The target is an ankyrin repeat protein from Meloidogyne incognita: MDIFMASSIGNYALVEEYILNNNELVNYKNKKGWTPIMYSAQSGNMDVCKLLLDNGANPELTNDVGKNANDLAVYWGHPPFN

The starting antibody Fv, numbered sequentially along each chain: VH: QVQLQESGPGLVKPSETLSLTCTVSGGSVDSILDFLGWIRQPPGKGLEWIGSIFFNRRTNYNPSLKSRVTISVDTSKNQFSLKMNSMTAADTAVYYCARADDELLELFLAMGDFPFAYWGQGTLVTVSS VL: QSALTQPPSVSGAPGQRVAISCTGSSANIGKYNDVHWYQQLPRTAPKLLIYGNDERPSGVPDRFSGSQSGTSASLVITGLQPEDEADYFCQSFDDSLKSAVFGTGTKVTVL

In silico complex, binder last:
């Protein structure tokens, strides 16, 4: 389990724990350029999106295919956030 | 290790509803019922994806089957279920449940892409008039 | 039915090289979508053989390799052995359908 998976499945408490242990994770990009907020936006977990934003997540970062968090929310049929 | 076991009737009458369950064990408790799929294989033929549960219990279905397929979960029993209405002889197949590997999911969660690392043994369902 | 196209069969003698193609479209093979490969021995469930275009799970010999170029992918078996006689399927994710898609399958025969 890591912050990307925790964000994807919407585990708020676990995401918060990861951030408290290492705040640098908030904008970390994985191998495909995804940040934690991209995963929470994709899955529609808006409480986790808010948690990440409140801790310094940058929703304008793009992954390796040029999609940001809001683009991913819209792609999967969730309302835009911000 | 993740283990998967299909269960359900081996024989279904034409026009009736197939109901199968997959019992999932091992893996992470929070994610054990995500990233699962139902795949079928008619005798002597290829694999056909029926539907999957992705992140946060989101489900997608094969468009050609979508009108008669429902996938659901029972978290109290760690079960992943398939219902398929209006069965015909063409639906005779081995039905598999399958799951992603948690350690690989970070690499494949982008846009819903994930490989099926763990498979059940399969269950033959025959539709007989 | 949407499917990735594979040759129905390929064959080779022990020790030889065989290649299996998997042909898709821009919606299912390319920048967004990796190709995964499965081996299915007779009367068994499929087994993940290659994931992410070219990665081998633990326990898969290095004589199995995968690649992807354009809208196509390839599985190569070198040093062909009798136990490699099986059906092989590719799989990807189709962005327009938001669906997993399997290839049509290839039977590998060891002569």
């Amino acid at each position: 389990m890591d912050i990307f998976m925790a964000s994807s499945i919407g585990n708020y408490a676990l995401v918060e724990e990861y951030i408290l242990n290492n705040n640098e994770l908030v904008n970390y990009k994985n191998k495909k350029g995804w940040t934690p907020i991209m995963y929470s936006a994709q899955s529609g977990n808006m409480d986790v999106c808010k948690l990440l934003l409140d801790n310094g997540a940058n929703p304008e970062l793009t992954n390796d295919v040029g999609k940001n968090a809001n683009d991913l929310a819209v792609y999967w049929g969730h309302p835009p956030f911000n | 290790q993740v283990q998967l076991q299909e269960s359900g009737p081996g024989l279904v009458k034409p026009s009736e509803t197939l109901s199968l369950t997959c019992t999932v064990s091992g893996g992470s408790v929070d994610s054990i019922l995500d990233f699962l799929g139902w795949i079928r294989q008619p005798p002597g033929k290829g694999l056909e994806w029926i539907g999957s549960i992705f992140f946060n219990r989101r489900t997608n279905y094969n468009p050609s089957l979508k009108s008669r397929v429902t996938i659901s979960v029972d978290t109290s029993k760690n079960q992943f279920s398939l219902k398929m209405n209006s069965m015909t002889a063409a639906d005779t197949a081995v039905y598999y449940c399958a799951r992603a590997d948690d350690e690989l999911l970070e690499l494949f969660l982008a846009m819903g892409d994930f490989p099926f690392a763990y498979w059940g043994q399969g269950t033959l369902v025959t539709v007989s008039s | 039915q949407s499917a990735l196209t594979q040759p129905p069969s390929v064959s080779g003698a022990p020790g030889q090289r065989v290649a299996i193609s998997c042909t898709g479209s821009s919606a299912n093979i390319g920048k967004y979508n990796d190709v995964h490969w499965y081996q299915q021995l007779p009367r068994t469930a499929p087994k993940l053989l290659i994931y992410g275009n070219d990665e081998r799970p633990s326990g898969v010999p290095d004589r199995f390799s995968g690649s992807q170029s354009g809208t196509s992918a390839s599985l190569v078996i070198t040093g062909l052995q009798p136990e490699d006689e099986a059906d092989y399927f590719c799989q990807s994710f189709d962005d327009s359908l938001k669906s997993a898609v399997f290839g049509t399958g290839t039977k590998v025969t060891v002569l």

Every structure and binding effect described here is computed, not measured.

The heavy-chain S28F variant's predicted affinity is about the same as that of the starting design, which remains the template. The CDR-H1 serine only grazes target M1, and phenylalanine finds no lasting partner. Heavy-chain D30 loses its hydrogen bond to target N11 at no evident cost.

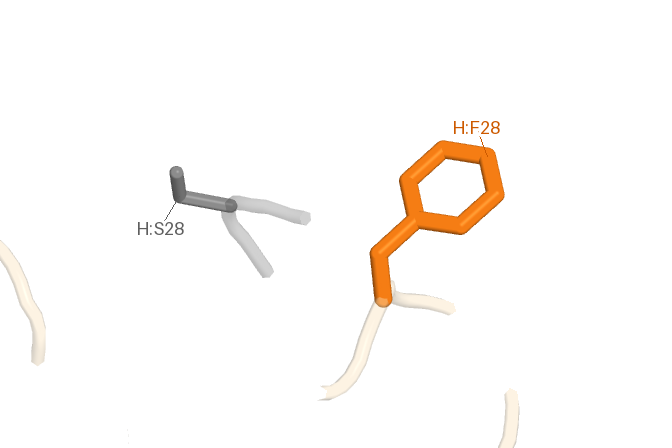
Heavy-chain S28F, with the old binder laid onto the new pose, the old side chain gray, the new one orange and no target residue (otherwise blue) near enough to draw. The close-ups each come from a single predicted structure, whose polar contacts are dashed; the text goes by what most predictions agree on, which may be fewer bonds.

Heavy-chain F35I/M111F is likely a wash in the model, so the template stays. Position 35 in CDR-H1 gives up target M5, which heavy-chain L33 and L109 pick up as the pose shifts. In CDR-H3, position 111 trades target W34 and Y75 for Q42, S43 and W76, while heavy-chain F55 leaves Q42 and S43. These gains and losses may cancel.

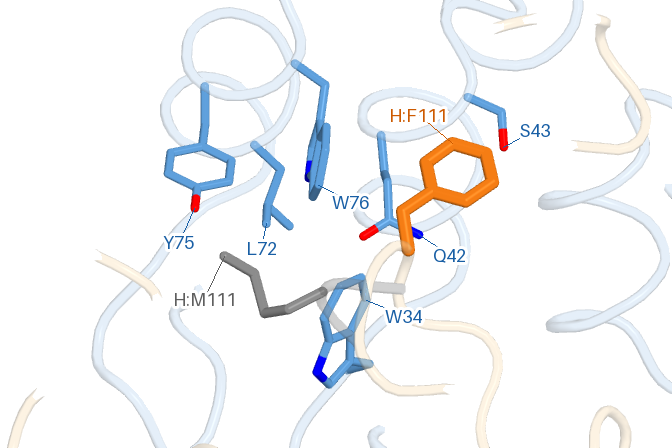
Heavy-chain M111F with target W34, Q42, S43, L72, Y75 and W76.

The computed verdict on heavy-chain M111L/light-chain F93I is detrimental, and neither mutation is kept. In the template, the methionine lies against target W34 and Y75, and the CDR-L3 phenylalanine against target W76. The variant cannot be placed reliably, so there are no new contacts to explain the decline.

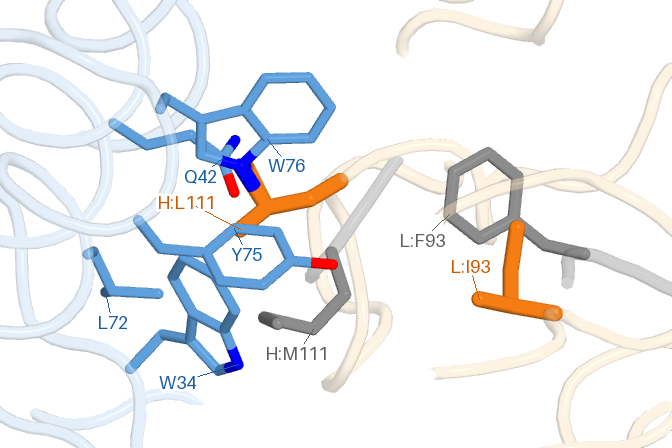
Heavy-chain M111L/light-chain F93I with target W34, Q42, L72, Y75 and W76.

If heavy-chain M111L/light-chain N33Y is applied, predicted binding goes up sharply, and this variant becomes the template. Leucine keeps the backbone hydrogen bond to target Q42 and settles against Q42 and W76. The CDR-L1 tyrosine brushes target V65, where asparagine had no steady partner.

The pose shifts too: heavy-chain I32, L33 and F55 gain target I9, M5 and S8 respectively, while F55 leaves target Q42 and W76 and heavy-chain D30 loses target N11. The added nonpolar contact may explain the gain, though neither mutation can be credited alone. Since leucine is compatible with a gain, F93I becomes the likelier cause of the previous decline.

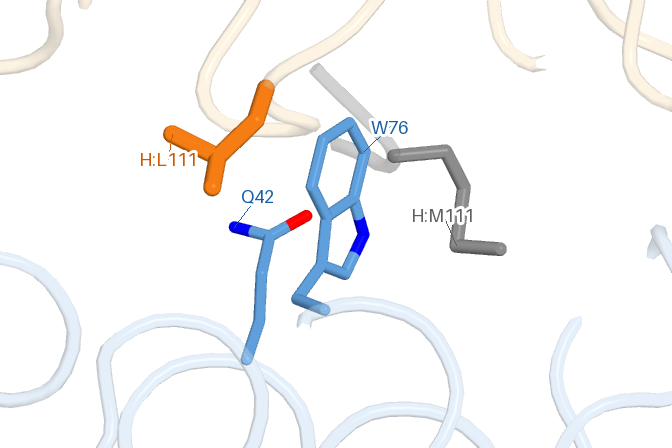
Heavy-chain M111L with target Q42 and W76, the old binder laid onto the new pose.

The next change is light-chain Y33R/D95L, and the predicted outcome is a steep decline. The template's D95, in CDR-L3, forms a salt bridge with target K67 and a backbone hydrogen bond to target Y75. No dependable pose emerges, but removing that acid while putting arginine near target V65 plausibly disfavors the approach to K67.

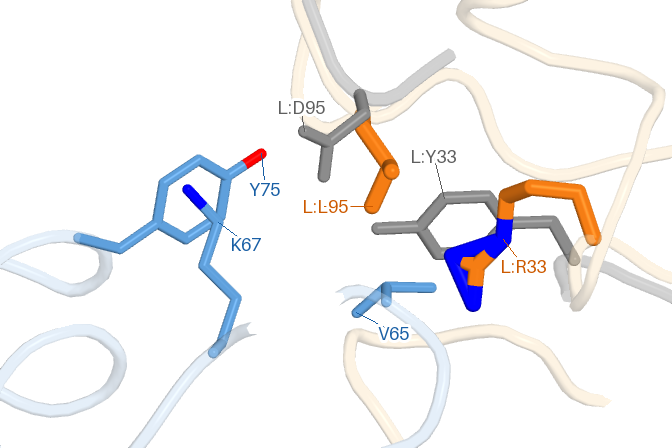
Light-chain Y33R/D95L with target V65, K67 and Y75.

With heavy-chain F54N/light-chain D95P present, the binder's hold is expected to loosen greatly. Asparagine loses the phenylalanine's faint contact with target W76. Proline, lacking both a charge and a backbone NH, gives up the salt bridge to target K67 and the hydrogen bond to Y75. Heavy-chain F55 also leaves target S8, and heavy-chain L111 loses its bond to target Q42.

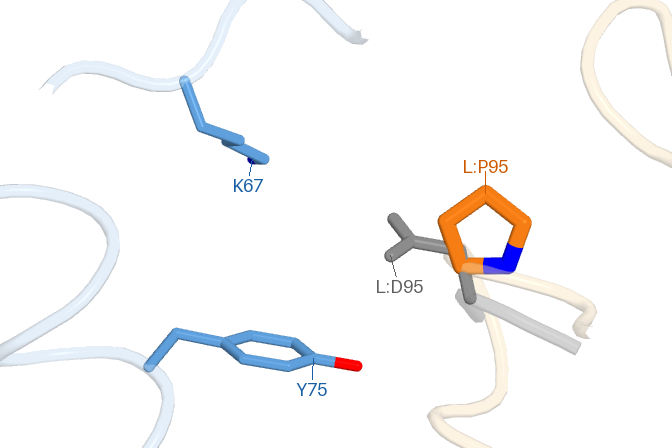
Light-chain D95P with target K67 and Y75.

The light-chain Y32K variant's predicted affinity increases, making it the template. Tyrosine rests against target D64, whereas lysine only skims D64 and V65. A positive charge near the acidic D64 may suit this loop better than a ring does, although no salt bridge appears.

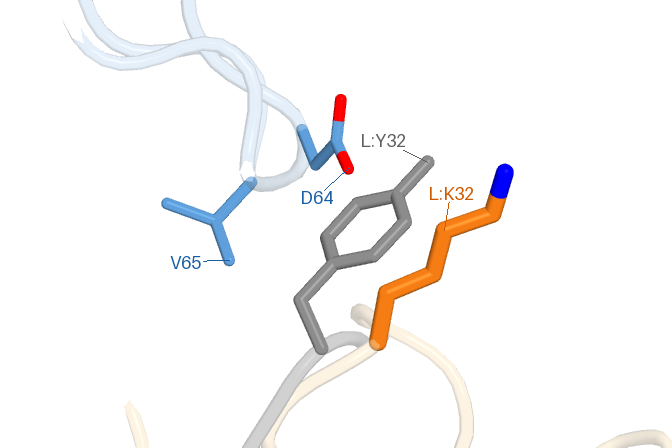
Light-chain Y32K with target D64 and V65.

Light-chain Y33I/F93I is predicted to be a major setback and is dropped. In the template, these rings lie against target V65 and W76 respectively. The variant has no trustworthy pose, but both variants carrying F93I have now declined, suggesting that a short, branched side chain cannot replace the ring beside W76.

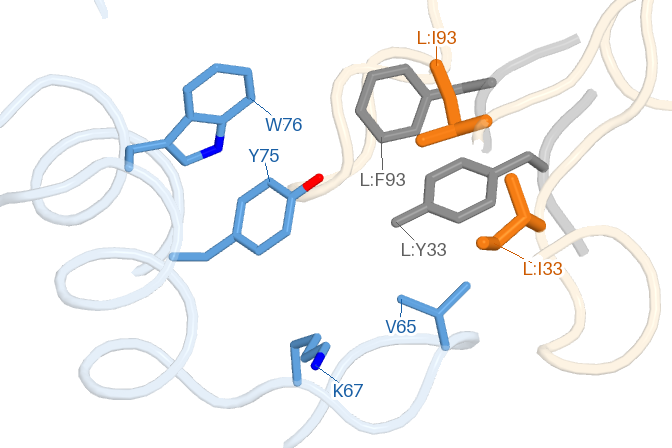
Light-chain Y33I/F93I with target V65, K67, Y75 and W76.

For light-chain K31P, the computed verdict is strongly detrimental. Lysine sits at the fringe of target D64 and V65, proline still grazes D64, and light-chain D95 even gains a hydrogen bond to target Y75. The contacts do not explain so large a loss. Proline may distort CDR-L1, or the charge near D64 may matter.

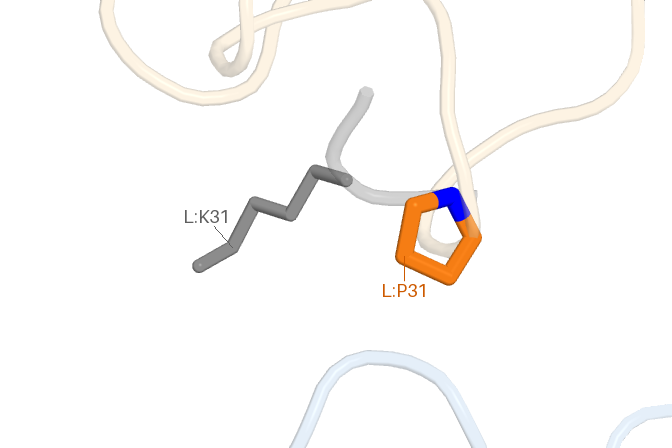
Light-chain K31P, the old binder laid onto the new pose, with no target residue near enough to draw.

If heavy-chain R58I/L109P is applied, modelled binding goes up, and both mutations enter the template. In CDR-H2, arginine scarcely reaches target H78, while isoleucine fits against S43 and H78. Proline keeps the leucine's contact with target Y39 and its backbone hydrogen bond to Q42, and exchanges M5 for K32 and W34. Its ring may suit these aromatics and stiffen CDR-H3, but either mutation could supply the gain.

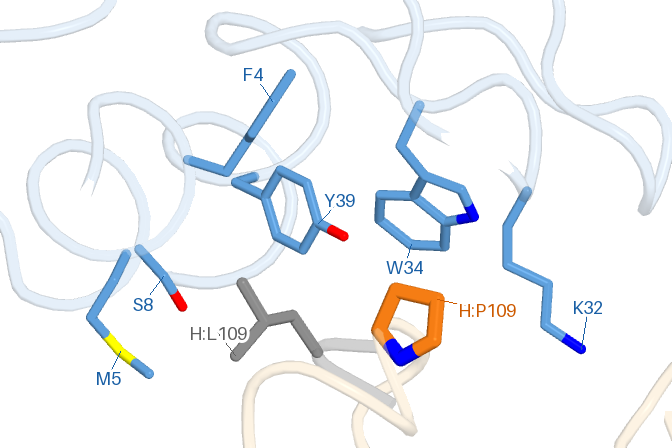
Heavy-chain L109P with target F4, M5, S8, K32, W34 and Y39.

Two positions revert in heavy-chain P109L/light-chain Y33N, and the predicted outcome is a large decline. Leucine retains target Y39 and the bond to Q42 but loses K32 and W34, and asparagine lets go of target V65. This supports keeping proline and tyrosine, without separating their contributions.

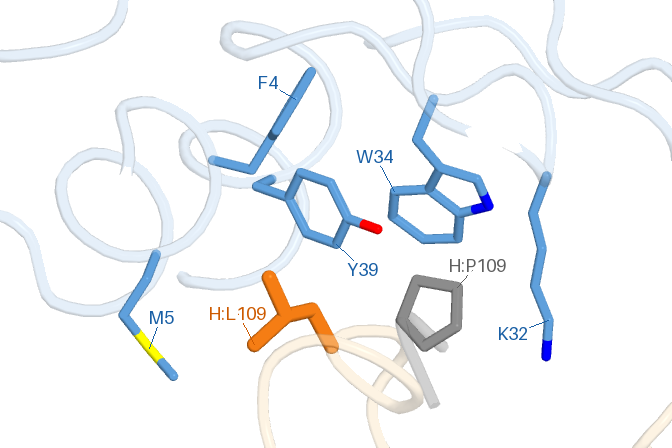
Heavy-chain P109L with target F4, M5, K32, W34 and Y39.

Provided heavy-chain A110T is present, the modelled hold loosens. Alanine sits snugly against target W34, whereas threonine makes only glancing contact with W34, Q42 and W76. Heavy-chain I32 also loses target I9. The branched, polar side chain may fit poorly between the tryptophans.

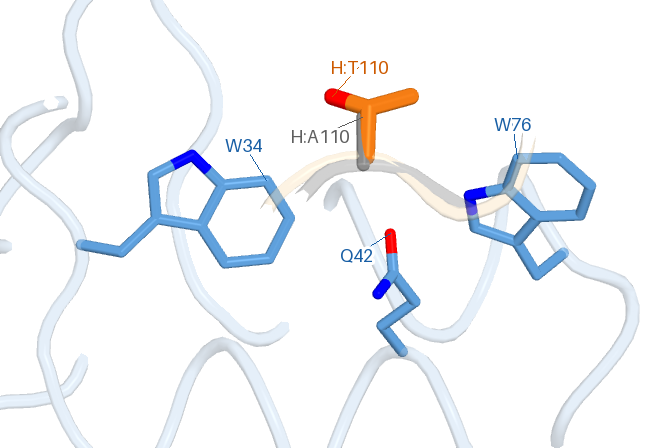
Heavy-chain A110T with target W34, Q42 and W76.

The heavy-chain A110Q variant's predicted affinity decreases, so alanine stays. Glutamine reaches toward target W34, Q42, K67, L72, Y75 and W76 without settling against any, and heavy-chain F54 loses target W76. Longer reach seems a poor substitute for alanine's close fit at W34.

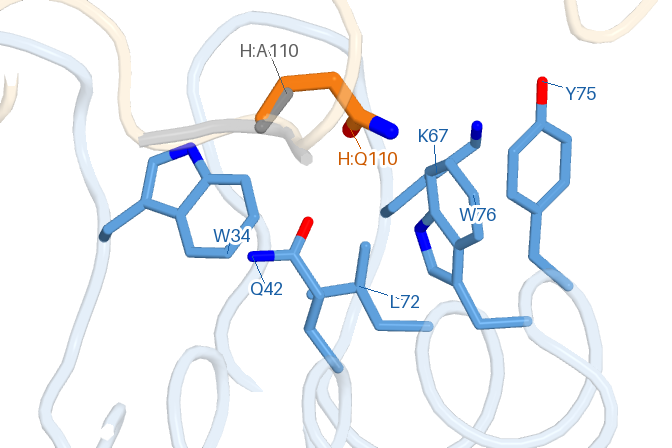
Heavy-chain A110Q with target W34, Q42, K67, L72, Y75 and W76.

Light-chain K31W/Y33L is likely a severe setback, according to the prediction. Both new side chains lie against target V65, heavy-chain L111 gains target K67 and Y75, and light-chain D95 adds a hydrogen bond to Y75. However, heavy-chain I58 loses target H78, and heavy-chain P109 loses target K32 and W34. Contact gained around CDR-L1 may come at the heavy chain's expense, and the positive charge near target D64 at position 31 is again gone.

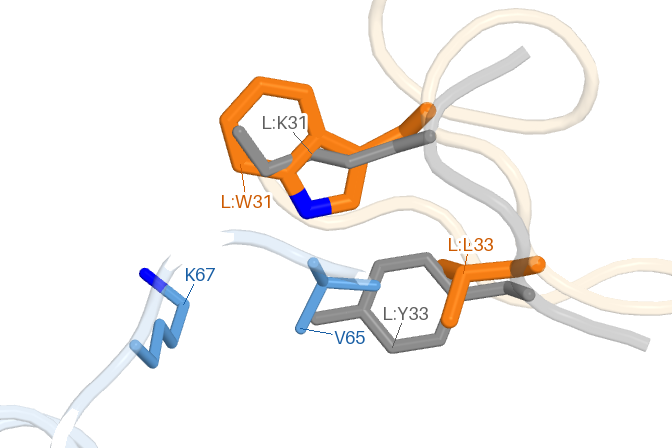
Light-chain K31W/Y33L with target V65 and K67.

Heavy-chain A110L/light-chain D95N receives a strongly detrimental computed verdict, leaving the template unchanged. Leucine still meets target W34. Asparagine keeps the backbone bond to target Y75 but replaces the K67 salt bridge with a hydrogen bond. Heavy-chain R57 gains a hydrogen bond to target N45, yet heavy-chain I32, F54 and I58 lose target I9, W76 and H78 respectively. Added bulk, lost charge or both may be responsible.

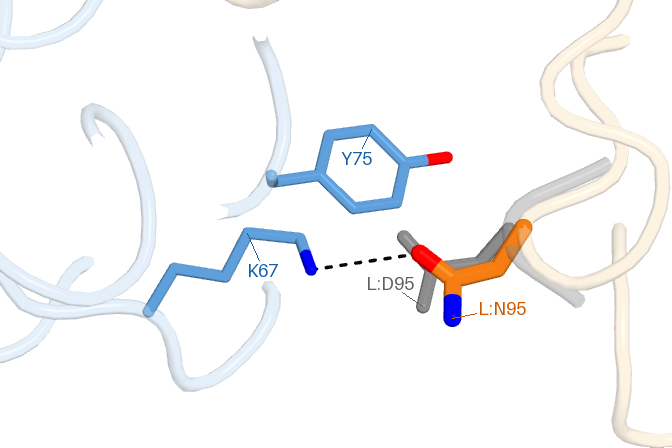
Light-chain D95N with target K67 and Y75.

The best design carries heavy-chain R58I/L109P/M111L and light-chain Y32K/N33Y. It has a confidently modelled interface and is predicted to bind far better than the start.

Its sequence: VH: QVQLQESGPGLVKPSETLSLTCTVSGGSVDSILDFLGWIRQPPGKGLEWIGSIFFNRITNYNPSLKSRVTISVDTSKNQFSLKMNSMTAADTAVYYCARADDELLELFPALGDFPFAYWGQGTLVTVSS VL: QSALTQPPSVSGAPGQRVAISCTGSSANIGKKYDVHWYQQLPRTAPKLLIYGNDERPSGVPDRFSGSQSGTSASLVITGLQPEDEADYFCQSFDDSLKSAVFGTGTKVTVL

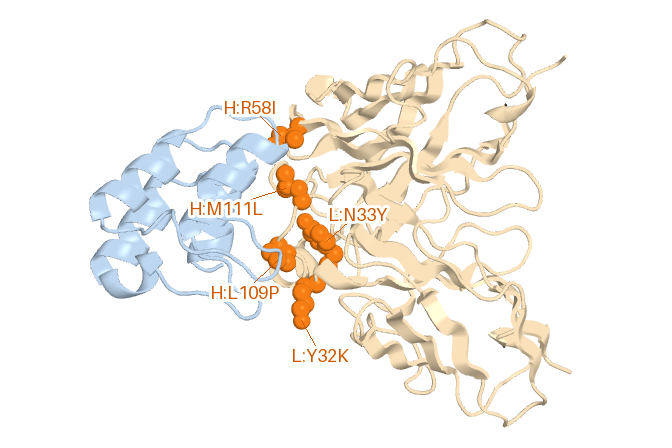
The final complex, with the target pale blue, the binder pale orange and side chains that differ from the start as orange spheres.

The predictions favor a compact, nonpolar CDR-H3 tip against target W34, Y39 and W76: proline at heavy-chain 109, alanine at 110 and leucine at 111, with the backbones of 109 and 111 hydrogen bonding to target Q42. Around it they favor hydrophobic side chains, with heavy-chain I58 at target S43 and H78, heavy-chain F54 and light-chain F93 at target W76, and light-chain Y33 at target V65. Apart from the alanine, these preferences rest on paired mutations. Heavy-chain I32 and F55 extend the interface to target I9 and S8.

Along the target's loops, the predictions favor complementary charge: lysines at light-chain 31 and 32 near target D64, and aspartate at light-chain 95 facing target K67. Light-chain D34 also forms a salt bridge with target K32, though no variant tests it.

They disfavor anything larger than alanine at heavy-chain 110 among the residues tried, and proline at light-chain 31. Every variant that removes light-chain D95, F93 or the acquired Y33 also fares worse, always alongside another mutation. New contacts alone are a poor guide to predicted binding, especially when established ones are lost elsewhere.